Mutating an antibody against a bacterial Ada metal-binding domain protein

The target is an Ada DNA repair metal-binding domain-containing protein (residues unprefixed): MWQHIDIEQSDLRQKLKRGEIRFAGNRQLKIYGTLTCHSGKRMMKTNRVFFTDESEALMQGYRPCGHCMKTAYKKWKNAII

Starting antibody Fv (heavy chain H:, light chain L:, each numbered sequentially): VH: EVQLVQSGAEVKKPGASVKVSCKASGYNDDFDPAHWVRQAPGQGLEWMGRILIILGHINYAQKFQGRVTMTRDTSISTAYMELSRLRSDDTAVYYCARDDLEYWGQGTLVTVSS VL: QSVLTQPPSVSEAPRQRVTISCSGSSSSFEDSFVHWYQQLPGKAPKLLIYYNKYRAAGVSDRFSGSKSGTSASLAISGLQSEDEADYYCAAADSDNNEDVFGGGTKLTVL

Predicted structure:
């Protein structure tokens, strides 16, 4: 997991280009989603975190976004209820 | 300090195109999308679309699909919105915004008149 | 298509409390986050409330937000003349990959 505030812009661009970052999260809400998520809108840089994969996000206590990851969200929601 | 500085006011004839620029300074989050929002005189806010600066991924509002083009140049931290086939009801102030970060440009008045 | 409905205007006396409602018609609105913007005359919009209830930096605690189901509210307590503005709610329409603003509410402090 990388906090956006701790990663240099050139390193971020390179990790995105190489596919080393595939998910983003909001550490205030503890929600993760795809890099292009519409409803994950407008996490400030201080709240934004990056993950390599879903397993890492789940291990860090983040839940899937109910909008851009509907299937994963429903599975997650049913597992905790 | 973060500033979003837009290009100056423009006067256009119907059928022309306009391209508005939005340069970010003091802001190094290319991951955050640039939004474009317009406001006709005496009217409410109307979302036009957004572009993810670093990824280039775009969503246009359906109303503007086919007339709007959003681009960016990451080397100069600038986003662009181009609206084609202008008509008189396109007269508005056009804003760029970084929605989650509370930052709005000063607005660009585009006047479309014969 | 998603529509966010706000009252066109509200008014209240100084030092009183007012609420501005925002209701969504889209099936996805219940899971959406609502944001609130203030637009002073001649100015660009300013973010007040994000993710339903969090105040933006520098925003007075006289402003508060809430959301329940298909309805969201902005509350302003201790009304002051400088609160006279247009107020907009905003939310994502995930079904169409769009953002939507409400029609706006003009607040008058009488």
């Amino acid at each position: 997991m990388w906090q956006h505030i701790d990663i240099e812009q050139s390193d971020l661009r390179q990790k995105l280009k190489r596919g080393e970052i595939r998910f983003a999260g909001n550490r205030q809400l503890k929600i993760y989603g795809t890099l292009t998520c519409h409803s994950g809108k407008r996490m400030m840089k201080t709240n934004r975190v990056f993950f390599t994969d879903e397993s890492e996000a789940l291990m860090q206590g983040y839940r899937p976004c109910g909008h851009c990851m509907k299937t994963a969200y429903k599975k997650w929601k049913n597992a905790i209820i | 300090e973060v500033q979003l500085v837009q290009s100056g006011a423009e006067v256009k004839k119907p059928g022309a195109s306009v391209k508005v620029s939005c340069k970010a300074s003091g802001y190094n989050d290319d991951f955050d999308p640039a939004h474009w929002v317009r406001q006709a005189p005496g009217q409410g806010l109307e979302w036009m679309g957004r572009i993810l600066i670093i990824l280039g991924h775009i969503n246009y509002a359906q109303k503007f699909q086919g007339r709007v083009t959003m681009t960016r140049d990451t080397s100069i931290s600038t986003a662009y919105m181009e609206l084609s086939r202008l008509r008189s009801d396109d007269t508005a102030v056009y804003y760029c915004a970084r929605d989650d970060l509370e930052y709005w440009g000063q607005g660009t008045l585009v006047t479309v008149s014969s | 298509q998603s529509v966010l409905t706000q009252p066109p205007s509200v008014s209240e006396a100084p030092r009183q409390r007012v609420t501005i409602s925002c209701s969504g018609s889209s099936s996805s609105f219940e899971d959406s986050f609502v944001h609130w913007y203030q637009q002073l005359p001649g100015k660009a919009p300013k973010l007040l409330i994000y993710y339903n209830k969090y105040r933006a930096a520098g925003v007075s605690d006289r402003f508060s937000g809430s959301k329940s189901g298909t309805s969201a509210s902005l509350a302003i307590s201790g009304l002051q003349s400088e609160d006279e503005a247009d107020y907009y709610c905003a939310a994502a329409d995930s079904d169409n990959n769009e953002d939507v603003f409400g029609g706006g509410t003009k607040l008058t402090v009488l």

All structures and binding changes here are computational predictions, not experimental observations.

1. How does H:I54K/L:D31Q/L:N97V compare with the reference, the best design so far and initially the starting one? H:I54 packs against L12 and R13, L:D31 lies against H67 with a backbone hydrogen bond, and L:N97 grazes H38. The candidate ranks far lower and is discarded. It has no reliable pose to inspect. Lysine beside R13 could be repelled, but any of the mutations might be responsible.

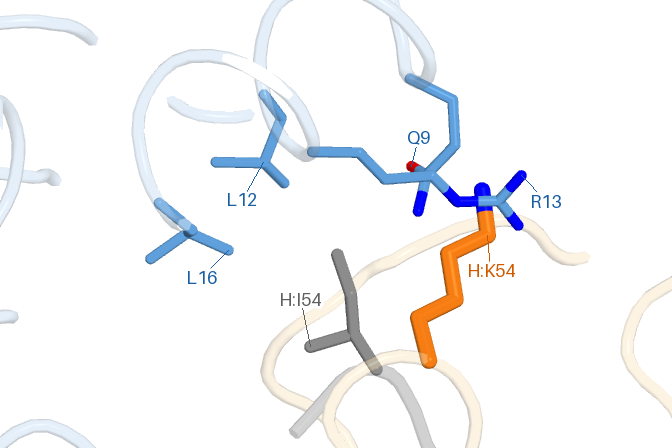
H:I54K, laid onto the reference pose, near Q9, L12, R13 and L16, with the old side chain gray, the new one orange and target residues blue. Only one of the repeated predictions is pictured each time, with dashes for its possible hydrogen bonds; some don't hold up in repeat predictions, and the text doesn't count them.

2. What follows from H:I54Q/H:L55I/H:D100G? H:I54 rests on L12 and R13, H:L55 on L35, and H:D100 on R42 and M43, hydrogen-bonding to the R42 backbone. This candidate scores below the reference. H:Q54 hydrogen-bonds to R13 but leaves L12, H:I55 loses L35, and H:G100 only brushes K41 to M43. The lost packing probably outweighs the gains, which include H:D29 and H:F31 reaching H4.

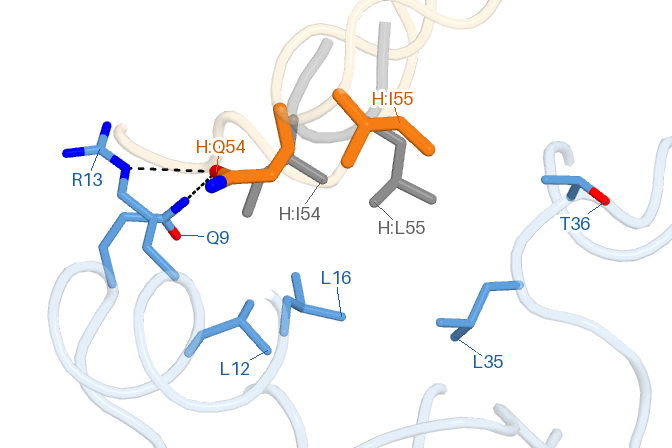
H:I54Q/H:L55I with Q9, L12, R13, L16, L35 and T36.

3. What does L:D99E do alone, given that this CDR-L3 aspartate hydrogen-bonds to H38 through its backbone? It is expected to reduce affinity. Glutamate forms a salt bridge with R42, but the H38 bond disappears, as does packing of H:W47 on H38 and H:D30 on Q9. The longer side chain may unsettle the fit around H38.

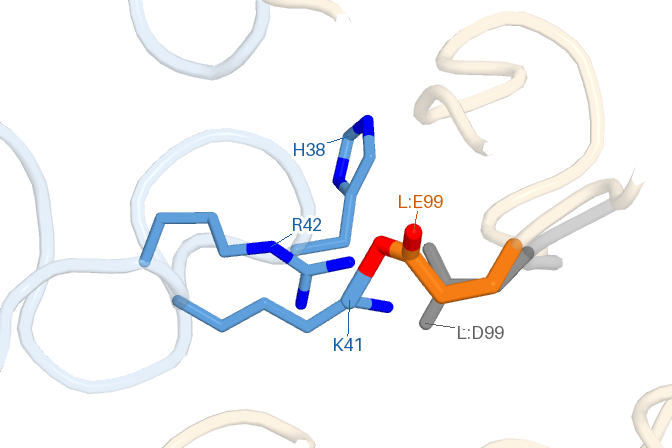
L:D99E with H38, K41 and R42.

4. Where does H:D29S/H:L101V/L:D99N rank? Neither heavy-chain residue touches the target consistently, while L:D99 has its backbone bond to H38. It ranks much worse, and the reference stays. With no dependable pose, contacts cannot show which mutation matters.

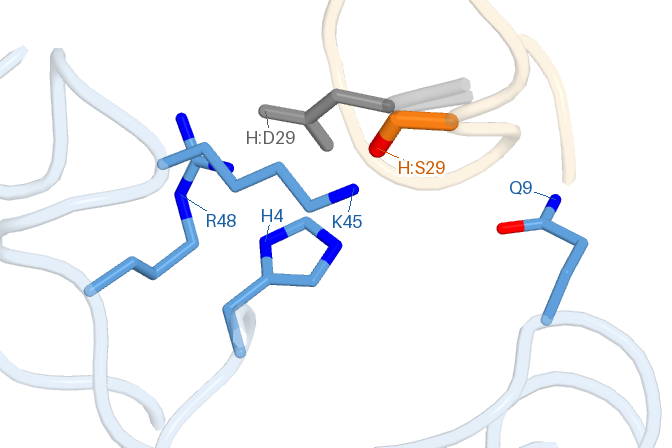
H:D29S with H4, Q9, K45 and R48.

5. How does H:D100H/L:S28Y/L:D99A fare? H:D100 sits against R42 and M43, L:S28 skims H67, and L:D99 bonds to H38. The candidate scores far below the reference. Its placement is uncertain, though removing two acids near the basic K41 and R42 is a plausible cost.

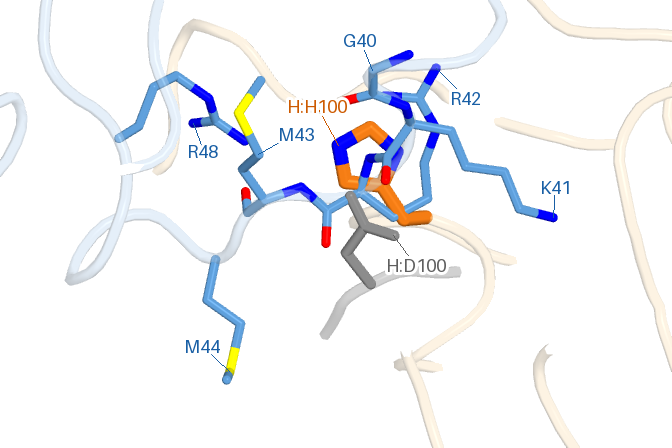
H:D100H, laid onto the reference pose, with G40, K41, R42, M43, M44 and R48.

6. What happens with L:D99N by itself, at the residue whose backbone bonds to H38? Predicted affinity falls sharply. No trustworthy pose emerges, and this mutation could suffice to explain candidate 4. Asparagine keeps the size but drops the charge, whereas glutamate kept the charge and cost less. Both properties seem to matter, which a backbone contact alone does not explain.

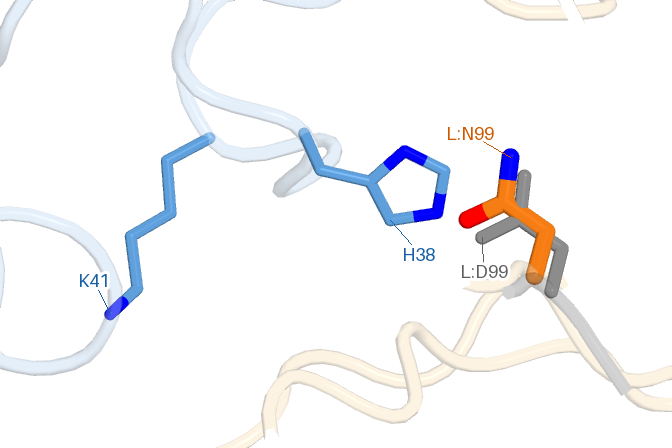
L:D99N with H38 and K41.

7. What is the effect of H:F31L/H:I54V/H:L55I? H:F31 nestles against L35, R48 and F50, H:I54 against L12 and R13, and H:L55 against L35. The result ranks far lower, leaving the reference in place. The complex cannot be modelled with confidence. All three replacements are hydrophobic but smaller or differently branched, suggesting that shape matters on this surface.

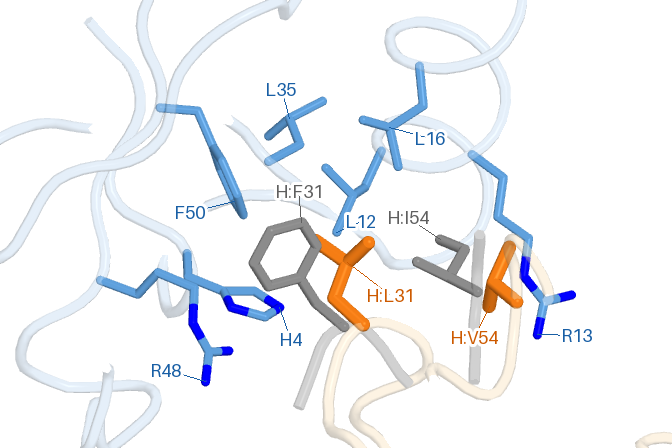
H:F31L/H:I54V with H4, L12, R13, L16, L35, R48 and F50.

8. What about L:Y51K? This CDR-L2 tyrosine packs on L29 and hydrogen-bonds to N26 and the backbone of K41 and R42. The mutation is expected to reduce affinity greatly, and no convincing pose remains. Lysine probably cannot replace both ring and hydroxyl, and it brings positive charge to an already basic loop.

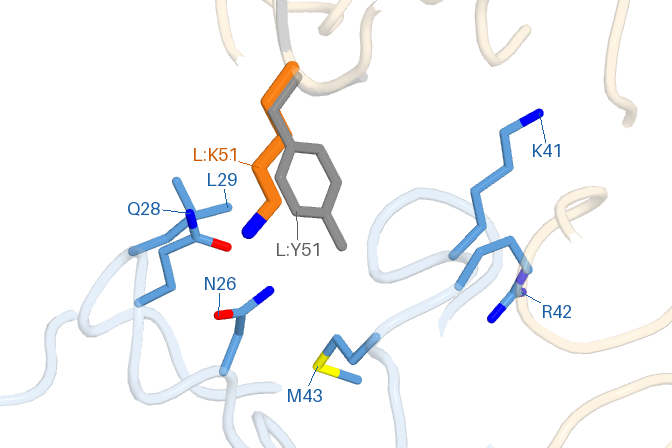
L:Y51K, laid onto the reference pose, with N26, Q28, L29, K41, R42 and M43.

9. How does H:H57S/L:D31M/L:N97S compare? H:H57 leans on T36, L:D31 packs and bonds with H67, and L:N97 grazes H38. It scores below the reference and is dropped. L:M31 keeps the H67 contacts and adds Y73, L:S97 still grazes H38, and L:H35 reaches R42. However, H:S57 loses T36, H:I54 loses L12 and L:A92 loses S39, which may be the greater cost.

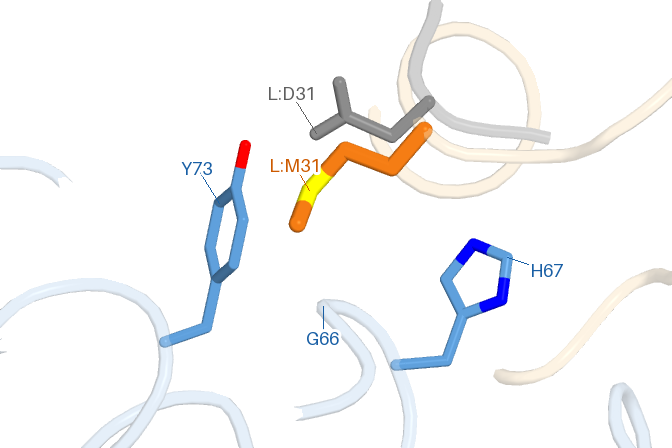
L:D31M with G66, H67 and Y73.

10. What comes of H:N28T/H:D30E/L:D99E? The original residues hydrogen-bond to K45, Q9 and H38 respectively, and H:D30 also packs on Q9. The candidate ranks worse. Salt bridges join H:E30 to R13 and L:E99 to K41, but the original hydrogen bonds vanish, with H:T28 merely brushing Q9. L:D99E already ranks lower alone, so the heavy-chain mutations cannot be judged here.

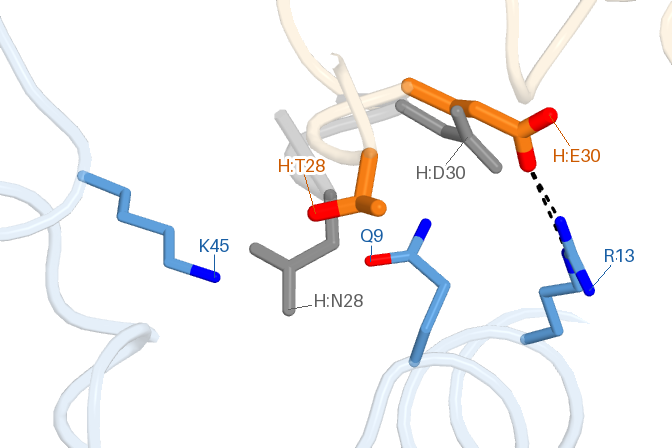
H:D30E/H:N28T with Q9, R13 and K45.

11. Where does H:L55E/L:S32D/L:N97Q land? H:L55 packs on L35, while L:S32 and L:N97 lightly touch H67 and H38. It lands below the reference. L:D32 gains a hydrogen bond to H67 and L:Q97 packs on H38, but H:E55 hardly reaches L35, a poor partner for a charged group. H:W47 and L:E98 also lose H38, and H:I54 loses L12, so the cost may be spread widely.

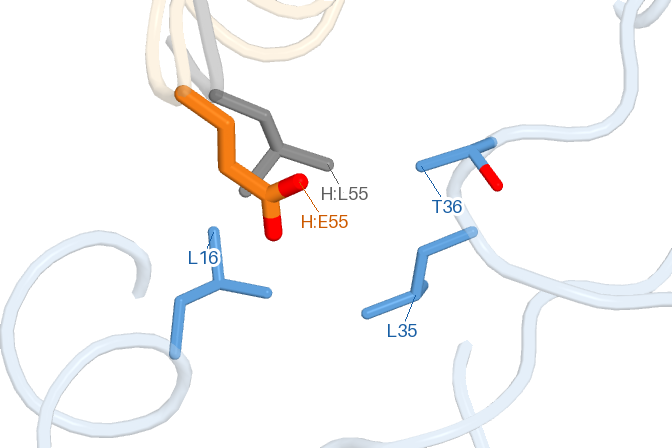
H:L55E with L16, L35 and T36.

12. What does H:D30E/H:D32S/H:E102Q do? H:D30 packs and hydrogen-bonds with Q9, H:D32 skims R48, and H:E102 has no lasting contact. The candidate ranks higher and becomes the reference. H:E30 keeps Q9 while forming a salt bridge with R13, and H:S32 still skims R48. H:Q102 packs on M44, whose backbone now hydrogen-bonds to H:D99. Longer reach at H:30 and a neutral neighbor for methionine may both help, though neither is isolated.

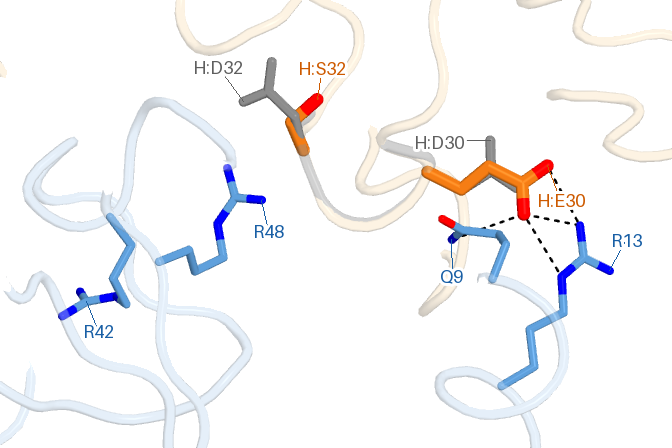
H:D30E/H:D32S with Q9, R13, R42 and R48.

13. How does H:D29E/H:S32Q/H:I54E fare? In this reference, H:D29 packs on K45 and pairs with R48, H:S32 skims R48, and H:I54 rests on L12 and L16. The candidate scores far below it and is set aside. Both new glutamates lose steady contact, and H:Q32 makes only glancing ones. H:D100 gains a salt bridge with R42, but H:F31, H:W47 and H:R50 each lose a contact. Giving up both the R48 pairing and the leucine packing is a likely cause.

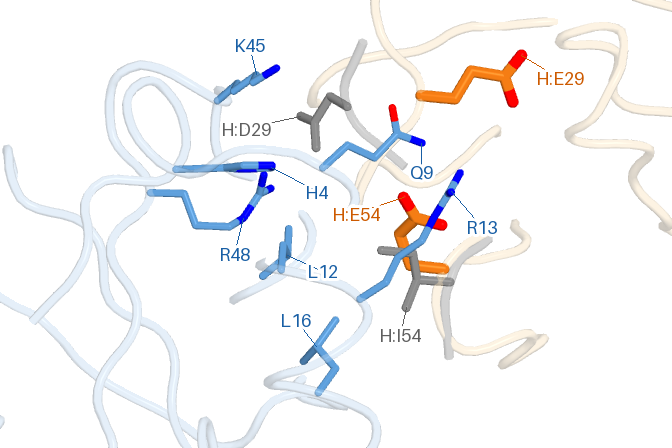
H:I54E/H:D29E with H4, Q9, L12, R13, L16, K45 and R48.

14. What changes with L:S94A, where the CDR-L3 serine now simply packs on H67? The mutation is expected to enhance affinity and is carried forward. Alanine keeps that packing, while CDR-L1 gains hydrogen bonds from the L:S28 backbone to H67 and from L:D31 to the G66 backbone, plus a salt bridge between L:E30 and K77. Removing the hydroxyl may let the neighboring loop settle closer.

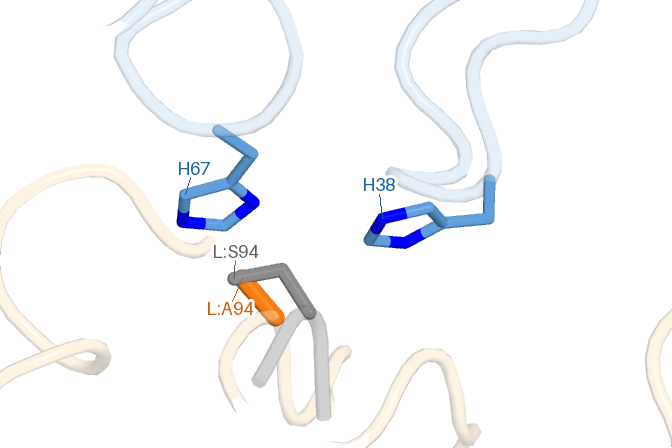
L:S94A with H38 and H67.

15. What is the result of L:E30Y/L:Y54Q/L:A94G? L:E30 pairs with K77, L:Y54 packs on Q28, and L:A94 on H67. The candidate ranks better and takes over as the reference. L:Y30 packs on G66 and H67, hydrogen-bonding to K70 and, through its backbone, to H67. L:Q54 hydrogen-bonds to Q28, and the L:G94 backbone to K70. Together these seem to outweigh losing the K77 bridge, the L:S28 bond and H:D100's packing on M43.

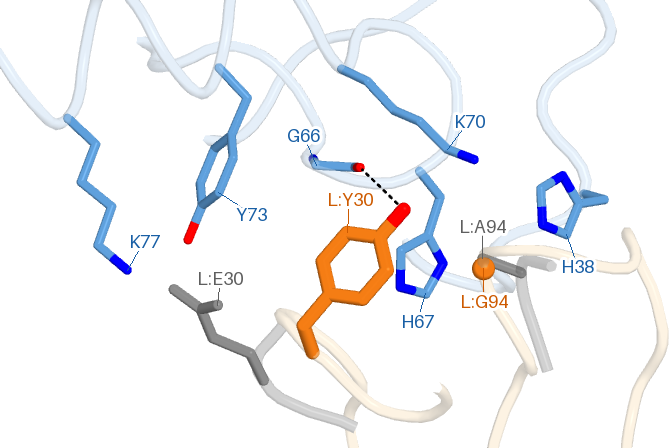
L:E30Y/L:A94G with H38, G66, H67, K70, Y73 and K77.

16. How does L:D99E fare in this background, where the aspartate only grazes H38? Again it ranks lower, and the reference stands. Glutamate grazes H38 too, while H:I54 gains R13 and H:D99 loses M43. These shifts explain little, so the aspartate may matter through the shape of its own loop.

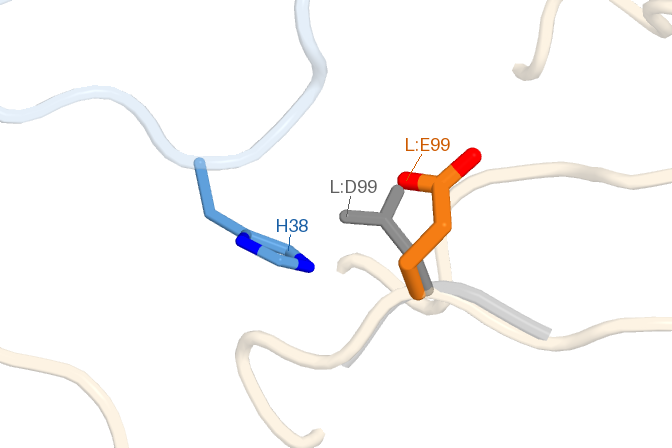
L:D99E with H38.

17. What does H:N28W/H:L52T/L:S32D bring? H:N28 bonds to K45 through its backbone, H:L52 packs on T36, and L:S32 hydrogen-bonds to H67. The candidate ranks much lower and is not kept. L:D32 preserves its bond, but H:W28 only brushes Q9 and H:T52 loses T36. H:D29 also leaves K45, and H:D99 leaves M43 and R48. Bulky tryptophan may displace CDR-H1, although the shortened H:52 could contribute too.

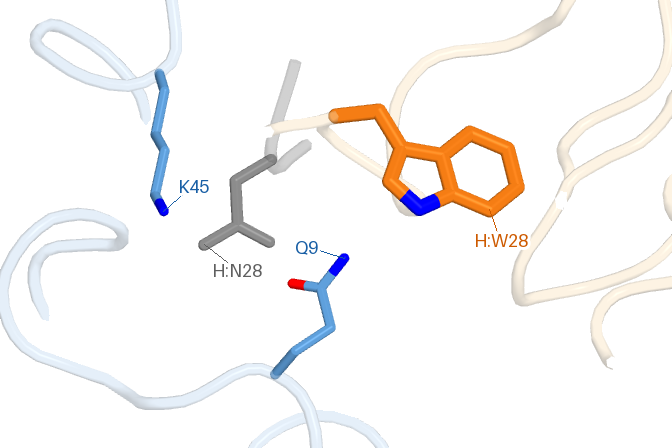
H:N28W with Q9 and K45.

The best design is candidate 15, carrying H:D30E/H:D32S/H:E102Q and L:E30Y/L:Y54Q/L:S94G. It ranks far above the start and has a confidently predicted interface.

Final sequence: VH: EVQLVQSGAEVKKPGASVKVSCKASGYNDEFSPAHWVRQAPGQGLEWMGRILIILGHINYAQKFQGRVTMTRDTSISTAYMELSRLRSDDTAVYYCARDDLQYWGQGTLVTVSS VL: QSVLTQPPSVSEAPRQRVTISCSGSSSSFYDSFVHWYQQLPGKAPKLLIYYNKQRAAGVSDRFSGSKSGTSASLAISGLQSEDEADYYCAAADGDNNEDVFGGGTKLTVL

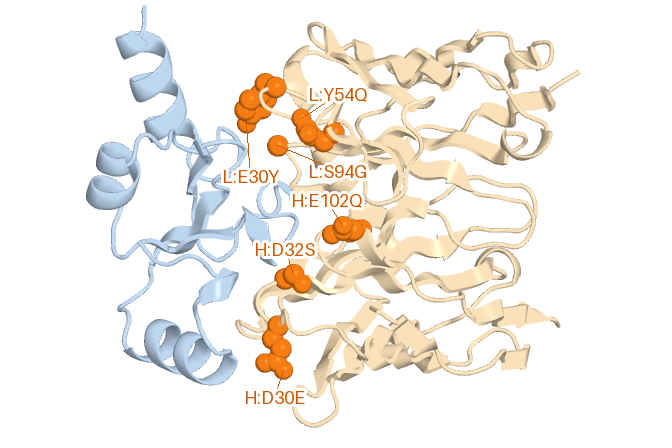
The final complex, with the target pale blue, the binder pale orange and side chains that differ from the start as orange spheres.

What does this target want from a binder? The predictions favor well-placed acids facing its basic residues: H:E30 at R13, H:D29 and H:D99 at R48, L:D31 at K41 and R63, and L:D95 at K70. They also favor closely fitted packing, with H:F31 against A24, L35, R48 and F50, H:I54 on L16, H:L55 on L35, and H:L52 and H:H57 on T36. Support for these positions comes from contacts and combined mutations.

Single mutations give firmer evidence for keeping tyrosine at L:51, where it packs and hydrogen-bonds between N26, L29 and the K41 loop, for keeping aspartate at L:99, and for alanine over serine at L:94. The best design has glycine there, with L:Y30 against G66 and H67 and neutral glutamines at H:102 and L:54 meeting M44 and Q28.

The predictions argue against lysine at L:51, lengthening or neutralizing L:D99, and combinations that shrink the hydrophobic heavy-chain residues or make them polar. Above all, a new salt bridge is no guarantee of a higher rank when it displaces existing packing and hydrogen bonds.